Mutating a nanobody against a DUF1822 family protein from Oscillatoriales

Target, a DUF1822 family protein (possibly a single domain of it): MTQIELKNHPVWQDLTEVIENLDANSLVREHLELCDYKICGYWDEEDKYYEEIILPRSLSAELVSNSIGVTNKKRWIQIKFVLKANNLLAQKLGELTIIYDENLQFLDENWQINIEFV

Starting nanobody (VHH): QVQLVESGGGMVQPGGSLRLSCAASGFNFFLFRMSWVRRAPGKGPEWVSTIFHNGGTTDYADSVKGRFTISRDNAKNTLYLQMNSLKPEDTALYYCAKIKFFYGEDKHYWGQGTQVTVSS

In silico complex, binder last:
């Protein structure tokens, strides 16, 4: 009962179908609008604290990865985006990870911001 | 850093009321479900109530239903617990709680707690 043939397991197609039907672009824009393009409370890599970081509304958000998992019978969805400036250099502003439950209800967010470009 | 600071505890007679507050900072408070948890003397943590980000969805432990009301003010980054008809068994250290989620691991951020004592 514990022996599973993973390579051709039908779960891979099911996961692909779920991921392809997630509208990641709409989800990230809804989240950014909900946050009013602001980050409340951020520690950078040099241990400097920022009470608020304001992101440009012109930014582009590009999907990097989707993760779907089960931990202790809880189902979760994690979507990671890279955020880039809307200019010729397309400077990386940072990354945003959003975590949802199986009903697409918000669970958590994580930011990594390149302060010099914001 | 996430910071949660509870206040409003105290000593009250049975049947009395108290309102707890939790000042939150260091995260986008309005996005997060927030909870109250309590720890009575000699007992482990007991979930009391949870409120969703929009304030419209709430849930309560059976032991406090009809007596306690959870609420939030997202403009002030503050969580509240209105406690009415208090009983001696409500005596506990009350904590404000937020979940941090990482690849299926739930970790709770807790404040230092505020003591509620219900006695004659």

Residues are numbered sequentially along each chain, with no antibody numbering scheme. Every structure and binding effect described here was predicted by computation, not measured.

The site spanned helix, strand and loop residues of the target. From the binder's CDR1, Phe30 and Leu31 lay against a helical patch of target His31, Leu34 and Cys35, while Phe32 rested on target Phe106 and Asp108. From CDR3, Phe101 sat among target Trp76, Ile99 and Leu107, and Asp106 paired with target Lys74. All mutations were in the binder, and each trial was compared with the baseline, the best design up to that point.

Trial 1 made Lys100Asn and Asp106Glu in CDR3. Lys100 had hydrogen-bonded to target Asn110, and Asp106 had formed the salt bridge with target Lys74. Honestly, the mutant looked like a wash in predicted binding, and the baseline stayed. Asn100 leaned on target Asp108, Glu106 kept the salt bridge, and binder Phe101 slipped off target Trp76 and Ile99. Either length of acidic side chain seemed able to reach the target lysine.

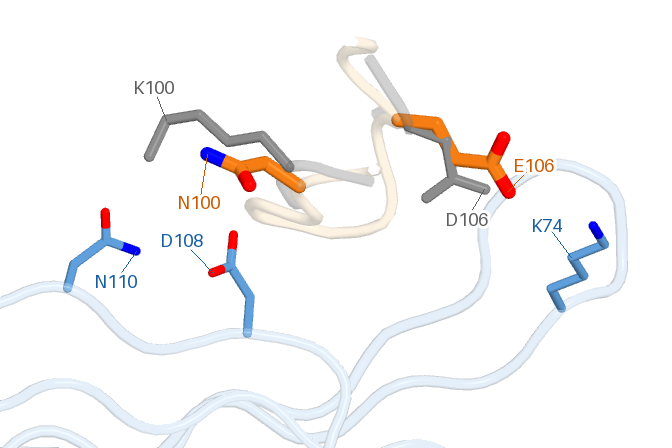
Lys100Asn and Asp106Glu near target Lys74, Asp108 and Asn110, with old side chains gray, new ones orange and target residues blue. In every panel, a dashed line is a polar contact in that particular model; the discussion ignores those that don't recur across predictions.

Trial 2 made Phe32Met in CDR1 and Gly104Ser in CDR3. Phe32 had rested on target Phe106 and Asp108, while Gly104 had only grazed target Thr71 and Trp76. My read on the prediction was probably no real difference in affinity, so neither was kept. The binder shifted, with Met32 against target Glu109 and Ser104 lacking a stable partner. New hydrogen bonds to the backbone of target Leu107 and Glu109 may have offset contacts lost at target Cys40, Trp43 and Phe106.

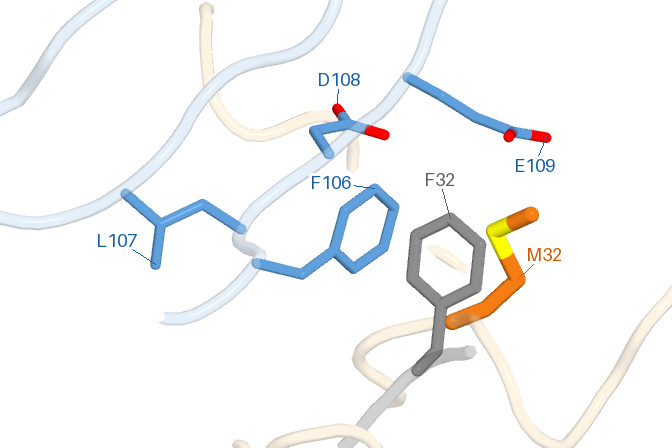
Phe32Met with target Phe106, Leu107, Asp108 and Glu109.

Trial 3 made Ile99His and Gly104Trp in CDR3. Binder Ile99 had brushed target Asp108, and Gly104 had lain at the edge of target Thr71 and Trp76. The computed binding outlook was likely negative, and the pair was dropped. No reliable pose emerged, so there were no contacts to explain the result. The loop may have had trouble accommodating one or both rings.

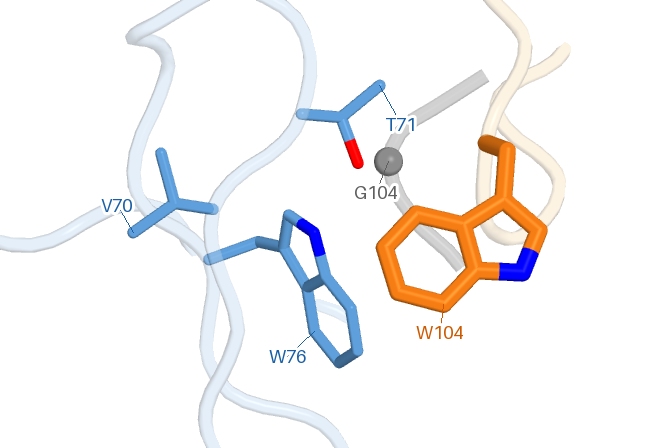
Gly104Trp with target Val70, Thr71 and Trp76.

Trial 4 made Arg33Thr in CDR1 and Phe101Val in CDR3. Arg33 had formed a salt bridge with target Asp101. Binder Phe101 had nestled against target Trp76, Ile99, Leu107 and Asp108, with a backbone hydrogen bond to the last. With these mutations, the modelled association seemed to deteriorate, and the baseline stood. The binder could not be placed with confidence. Valine was plausibly too short to cover that largely hydrophobic patch, though losing the charge pair could also have mattered.

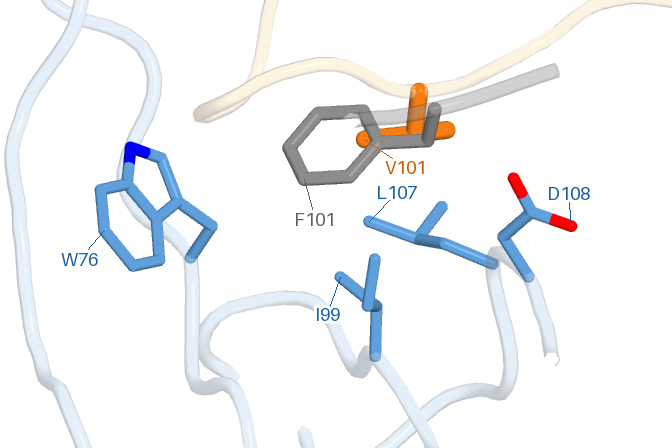
Phe101Val with target Trp76, Ile99, Leu107 and Asp108.

Trial 5 made Phe30Asp in CDR1 and Tyr103Arg in CDR3. Phe30 had covered target Leu34 and Cys35, and the backbone of Tyr103 had hydrogen-bonded to target Thr71. If both changes were made, binding was predicted to be poorer, so they were discarded. The pose was uncertain. A carboxylate is costly to bury against nonpolar side chains, which made Asp30 a reasonable suspect, but its effect could not be separated from that of Arg103.

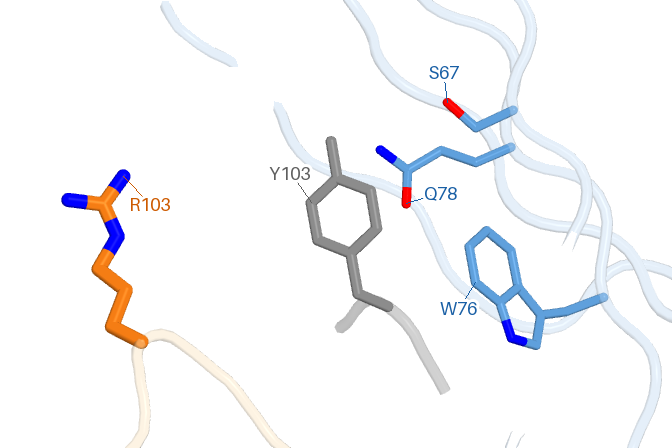
Tyr103Arg, laid onto the earlier design's pose, with target Ser67, Trp76 and Gln78.

Trial 6 made Asn28Asp and Arg33Val in CDR1. Asn28 had sat against target Cys40, hydrogen-bonding to its backbone and to target Glu109, and Arg33 had paired with target Asp101. The pair was worth a look because it impaired predicted binding, and it was not retained. There was no trustworthy pose to inspect. Aspartate lacks the amide's hydrogen-bond donor and might have been repelled by target Glu109, while valine could not replace the salt bridge.

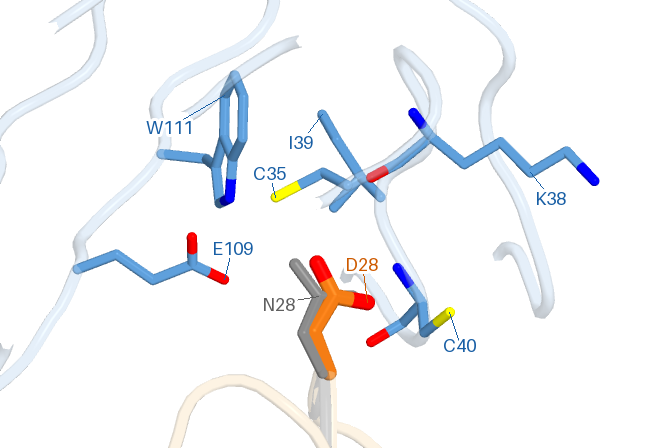
Asn28Asp, laid onto the earlier design's pose, with target Cys35, Lys38, Cys40 and Glu109.

Trial 7 made Lys100Arg and Phe101Tyr in CDR3. Lys100 had bonded to target Asn110, and Phe101 had occupied the patch around target Trp76, Ile99 and Leu107. Honestly, the modelled affinity looked about level, and the baseline was unchanged. Arg100 kept the hydrogen bond and added packing against target Asp108. Tyr101 held on to target Leu107 and Asp108 but left Trp76 and Ile99, perhaps because its hydroxyl suited them poorly. The gain and loss may have cancelled.

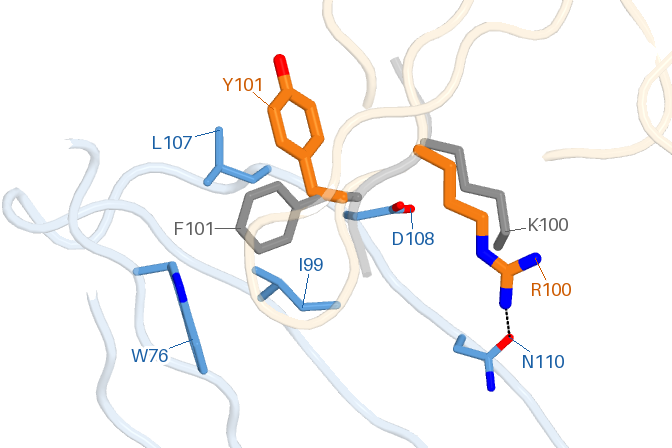
Phe101Tyr and Lys100Arg with target Trp76, Ile99, Leu107, Asp108 and Asn110.

Trial 8 made Gly26Val in CDR1 and Lys100Ser in CDR3. Gly26 had skimmed target Cys40, Gly41 and Tyr49, and Lys100 had reached target Asn110. My read on the prediction was probably a gain in affinity, and this design became the baseline. Val26 packed against target Gly41 and Tyr49, whereas Ser100 made only glancing contact with target Leu107 and Asp108. Elsewhere, binder Tyr103 lost its bond to target Thr71, and binder Arg33 came near the like charge of target Lys74. Nonpolar surface buried by valine may have outweighed those costs, although the smaller residue at 100 could also have helped.

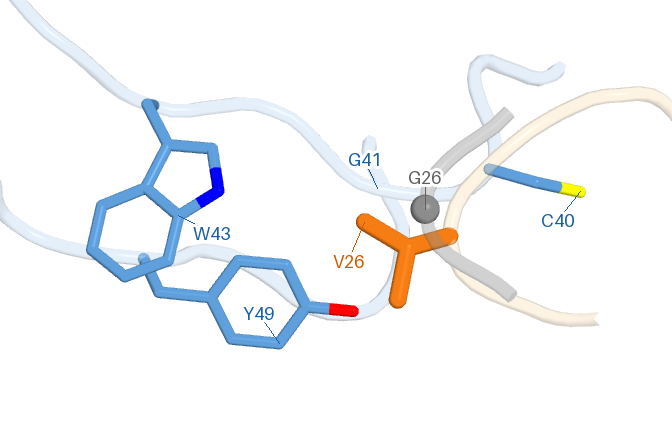
Gly26Val with target Cys40, Gly41, Trp43 and Tyr49.

Trial 9 made Leu31Phe and Phe32Ile in CDR1. Leu31 had touched target His31 and Phe106, and Phe32 had touched target Phe106 and Asp108. The computed binding outlook was strongly negative, and both were rejected. The variant had no dependable pose. Since both positions stayed hydrophobic, shape was the likelier problem: a rigid ring replaced leucine, and a shorter, beta-branched side chain replaced a flat ring.

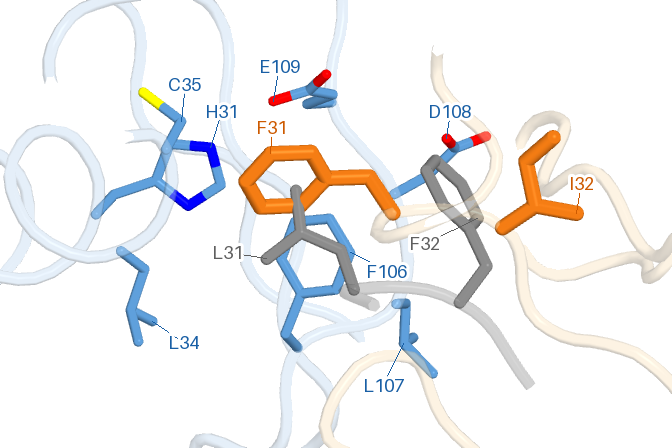
Leu31Phe and Phe32Ile with target His31, Leu34, Phe106 and Asp108.

Trial 10 made Phe30Ile and Phe32Tyr in CDR1. Phe30 had lain on target Leu34 and Cys35, and Phe32 on target Phe106 and Asp108. With these mutations, the modelled association seemed to improve, and both entered the baseline. Ile30 retained target Leu34, which binder Leu31 now touched too. Tyr32 preserved the ring's packing and added hydrogen bonds to target Asp108 and the backbone of Glu109. A hydroxyl finding polar partners was an attractive explanation, though Ile30 may have shared the credit.

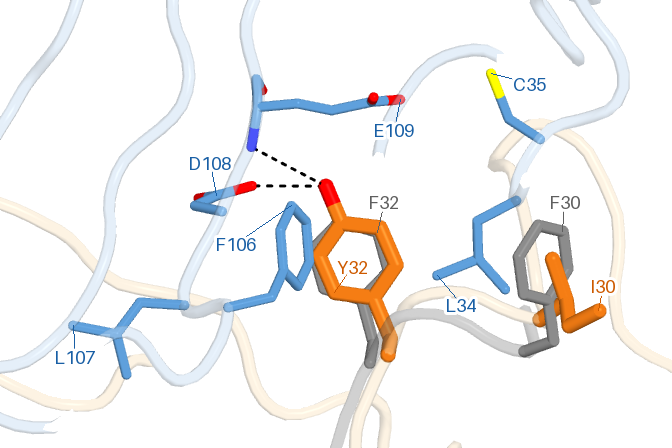
Phe32Tyr and Phe30Ile with target Leu34, Cys35, Phe106, Asp108 and Glu109.

Trial 11 made Tyr32His in CDR1 and Tyr103Trp in CDR3. Tyr32 had supplied the packing and hydrogen bonds just described, while Tyr103 had scarcely reached target Trp76. If these changes were made, binding was expected to be poorer, so the baseline stayed. His32 kept only the contact with target Phe106, and Trp103 remained as peripheral as its predecessor. The shorter histidine probably could not span the distance to target Asp108 and Glu109.

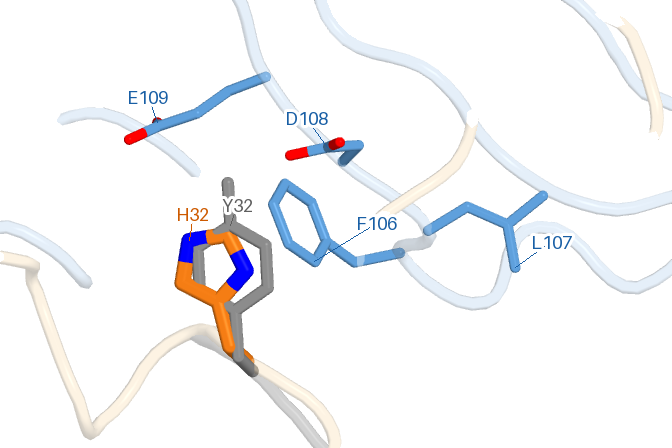
Tyr32His with target Phe106, Leu107, Asp108 and Glu109.

Trial 12 made His53Ala in CDR2 and Phe101Ala in CDR3. His53 had leaned on target Leu34. Phe101 had contacted target Lys74, Trp76, Ile99 and Leu107, with its backbone bonded to target Asp108. The double truncation was worth a look because it weakened predicted binding, and it was set aside. Ala53 had no lasting contact, and Ala101 reached only target Leu107. Binder Ser100 engaged target Asp108 and binder Phe102 met target Ile99, but these apparently did not make up for the missing rings.

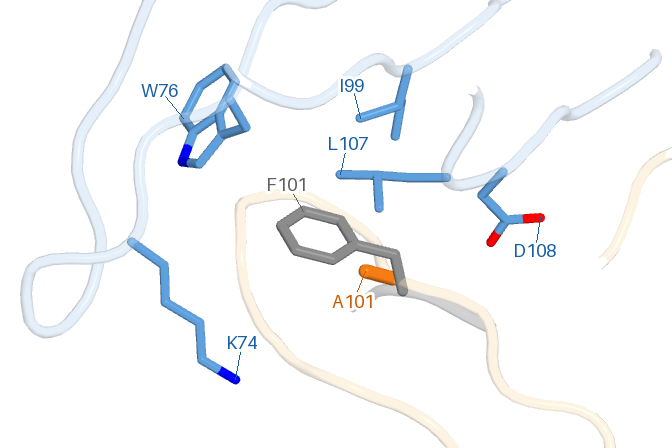
Phe101Ala with target Lys74, Trp76, Ile99, Leu107 and Asp108.

Trial 13 made Leu31Trp in CDR1 and Phe101Trp in CDR3. Leu31 had fitted among target His31, Leu34, Phe106 and Glu109, and Phe101 among target Lys74, Trp76, Ile99 and Leu107. Honestly, the mutant looked like a step backward in predicted affinity, and it was dropped. Trp31 gained hydrogen bonds to target His31 but lost Glu109, and Trp101 traded packing against target Lys74 for Asp108. The contacts did not explain the decline, though fitting the larger rings may have introduced strain.

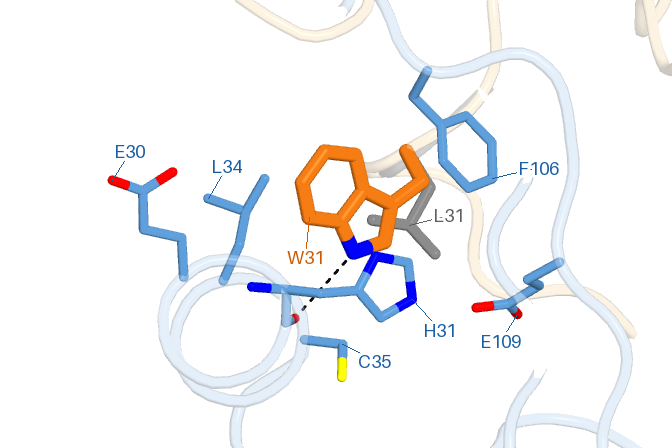
Leu31Trp with target His31, Leu34, Phe106 and Glu109.

Trial 14 made Phe52Leu in CDR2 and Gly104Phe in CDR3. Phe52 had lacked a consistent target partner, and Gly104 had lightly brushed target Thr71, Lys74 and Trp76. My read on the prediction was probably a loss in affinity, so neither went forward. Leu52 stayed unengaged, yet Phe104 packed against target Trp76 and Gln78 and bonded through its backbone to target Thr71. The cost was not evident in the contacts. It might have come from losing glycine's backbone freedom or the ring at 52.

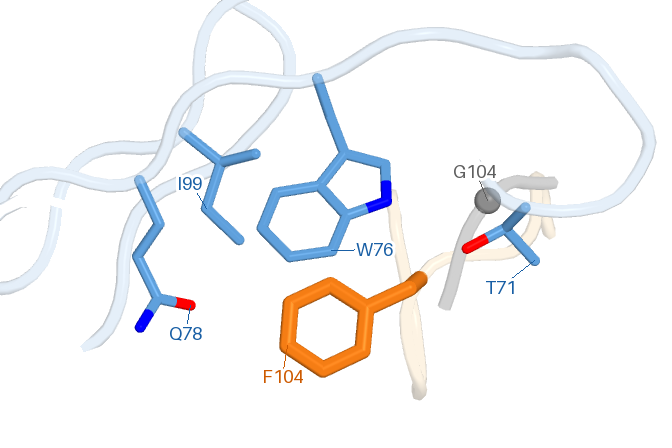
Gly104Phe with target Thr71, Trp76, Gln78 and Ile99.

Trial 15 made Phe101Tyr and Gly104Glu in CDR3. Phe101 had filled the patch around target Trp76 and Ile99, with Gly104 at its rim. The computed binding outlook was sharply negative, and the baseline stood. Tyr101 again left those two residues while keeping target Lys74, Leu107 and the bond to Asp108, and Glu104 only grazed target Thr71. Binder Arg33 regained its salt bridge with target Asp101. Because Tyr101 had been tolerated in trial 7, suspicion fell on Glu104, although the earlier variant had carried Arg100 and a different CDR1.

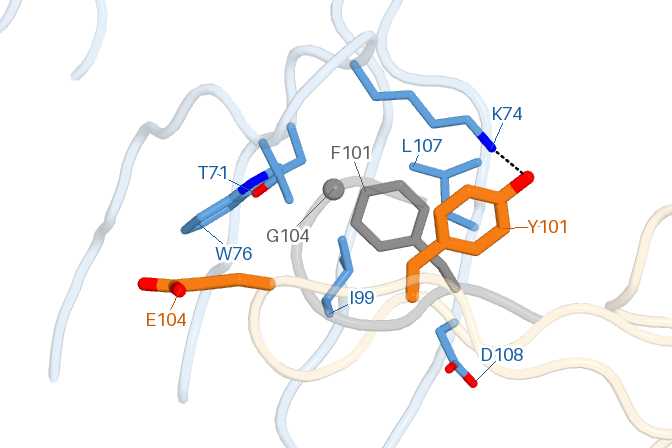
Phe101Tyr and Gly104Glu with target Thr71, Lys74, Trp76, Ile99 and Leu107.

Trial 16 made Tyr103Gly and His108Tyr in CDR3. Tyr103 had made marginal contact with target Trp76, and binder His108 had had no regular contact with the target. With these mutations, the modelled association seemed to improve, and both joined the baseline. Neither new residue engaged the target steadily, so contacts offered no explanation. Glycine may have let the loop settle more easily, or Tyr108 may have supported it from within the binder.

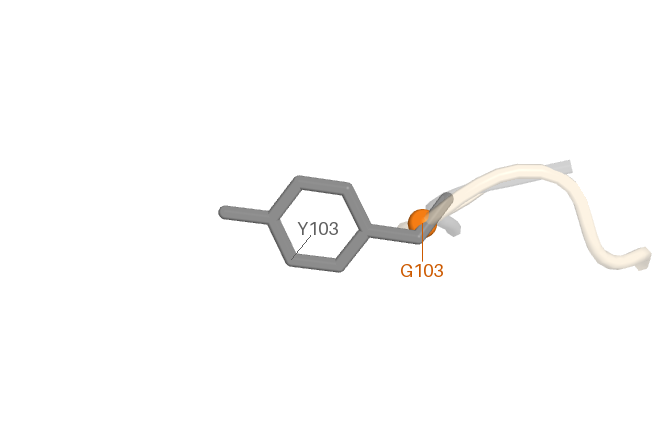
Tyr103Gly, with no target residue close enough to be drawn.

Trial 17 made Arg33Leu in CDR1 and Asp106Trp in CDR3. Arg33 had sat near the positive charge of target Lys74, with which Asp106 had formed a salt bridge. If both changes were made, binding was predicted to be far poorer, and they were rejected. Leu33 found no stable partner. Trp106 spread over target Thr71, Lys74, Trp76 and Leu107, while binder Ile30 lost target Leu34 and binder Phe101 lost target Lys74. Neither the added packing nor relief of the repulsion appeared to repay the lost salt bridge, though removing Arg33 may have carried its own cost.

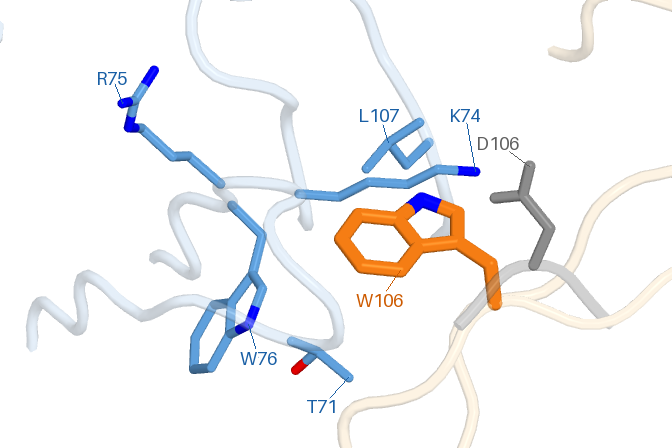
Asp106Trp with target Thr71, Lys74, Arg75, Trp76 and Leu107.

The best design overall came from trial 16 and carried Gly26Val, Phe30Ile, Phe32Tyr, Lys100Ser, Tyr103Gly and His108Tyr. It was predicted to bind far better than the starting nanobody, with moderate confidence in the modelled interface.

Final sequence: QVQLVESGGGMVQPGGSLRLSCAASVFNFILYRMSWVRRAPGKGPEWVSTIFHNGGTTDYADSVKGRFTISRDNAKNTLYLQMNSLKPEDTALYYCAKISFFGGEDKYYWGQGTQVTVSS

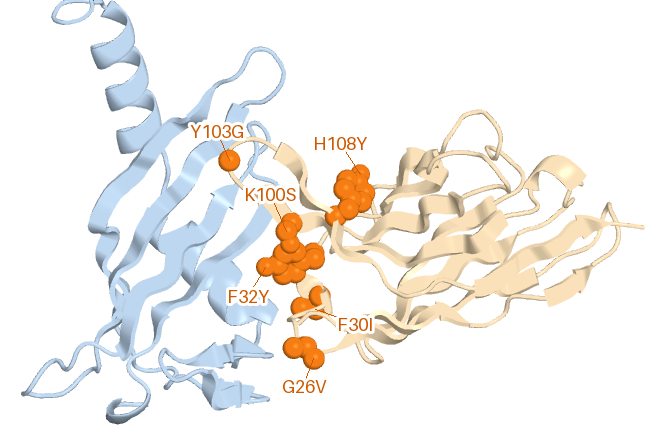
The whole final complex, with the target pale blue, the binder pale orange and side chains that differ from the start as orange spheres.

Because mutations came in pairs, the preferences at single positions remained inferences. In CDR1, the predictions favored valine at 26 against target Tyr49, a neutral asparagine at 28 beside target Cys40, and isoleucine at 30 and leucine at 31 on the target helix around Leu34. At 32 they favored tyrosine, which could both pack against target Phe106 and hydrogen-bond to target Asp108. In CDR3, they favored phenylalanine at 101 on target Trp76, Ile99 and Leu107, an acidic residue at 106 facing target Lys74, and small residues at 100, 103 and 104.

The predictions went against variants with an acid at binder position 28, 30 or 104, an aromatic ring at 31 or 104, a small side chain or tryptophan at 101, or tryptophan in place of the acid at 106. Every variant that replaced binder Arg33 also fared worse. Added bulk often made new contacts without improving predicted binding, so the favored design combined well-fitted hydrophobic side chains with a few well-placed polar ones.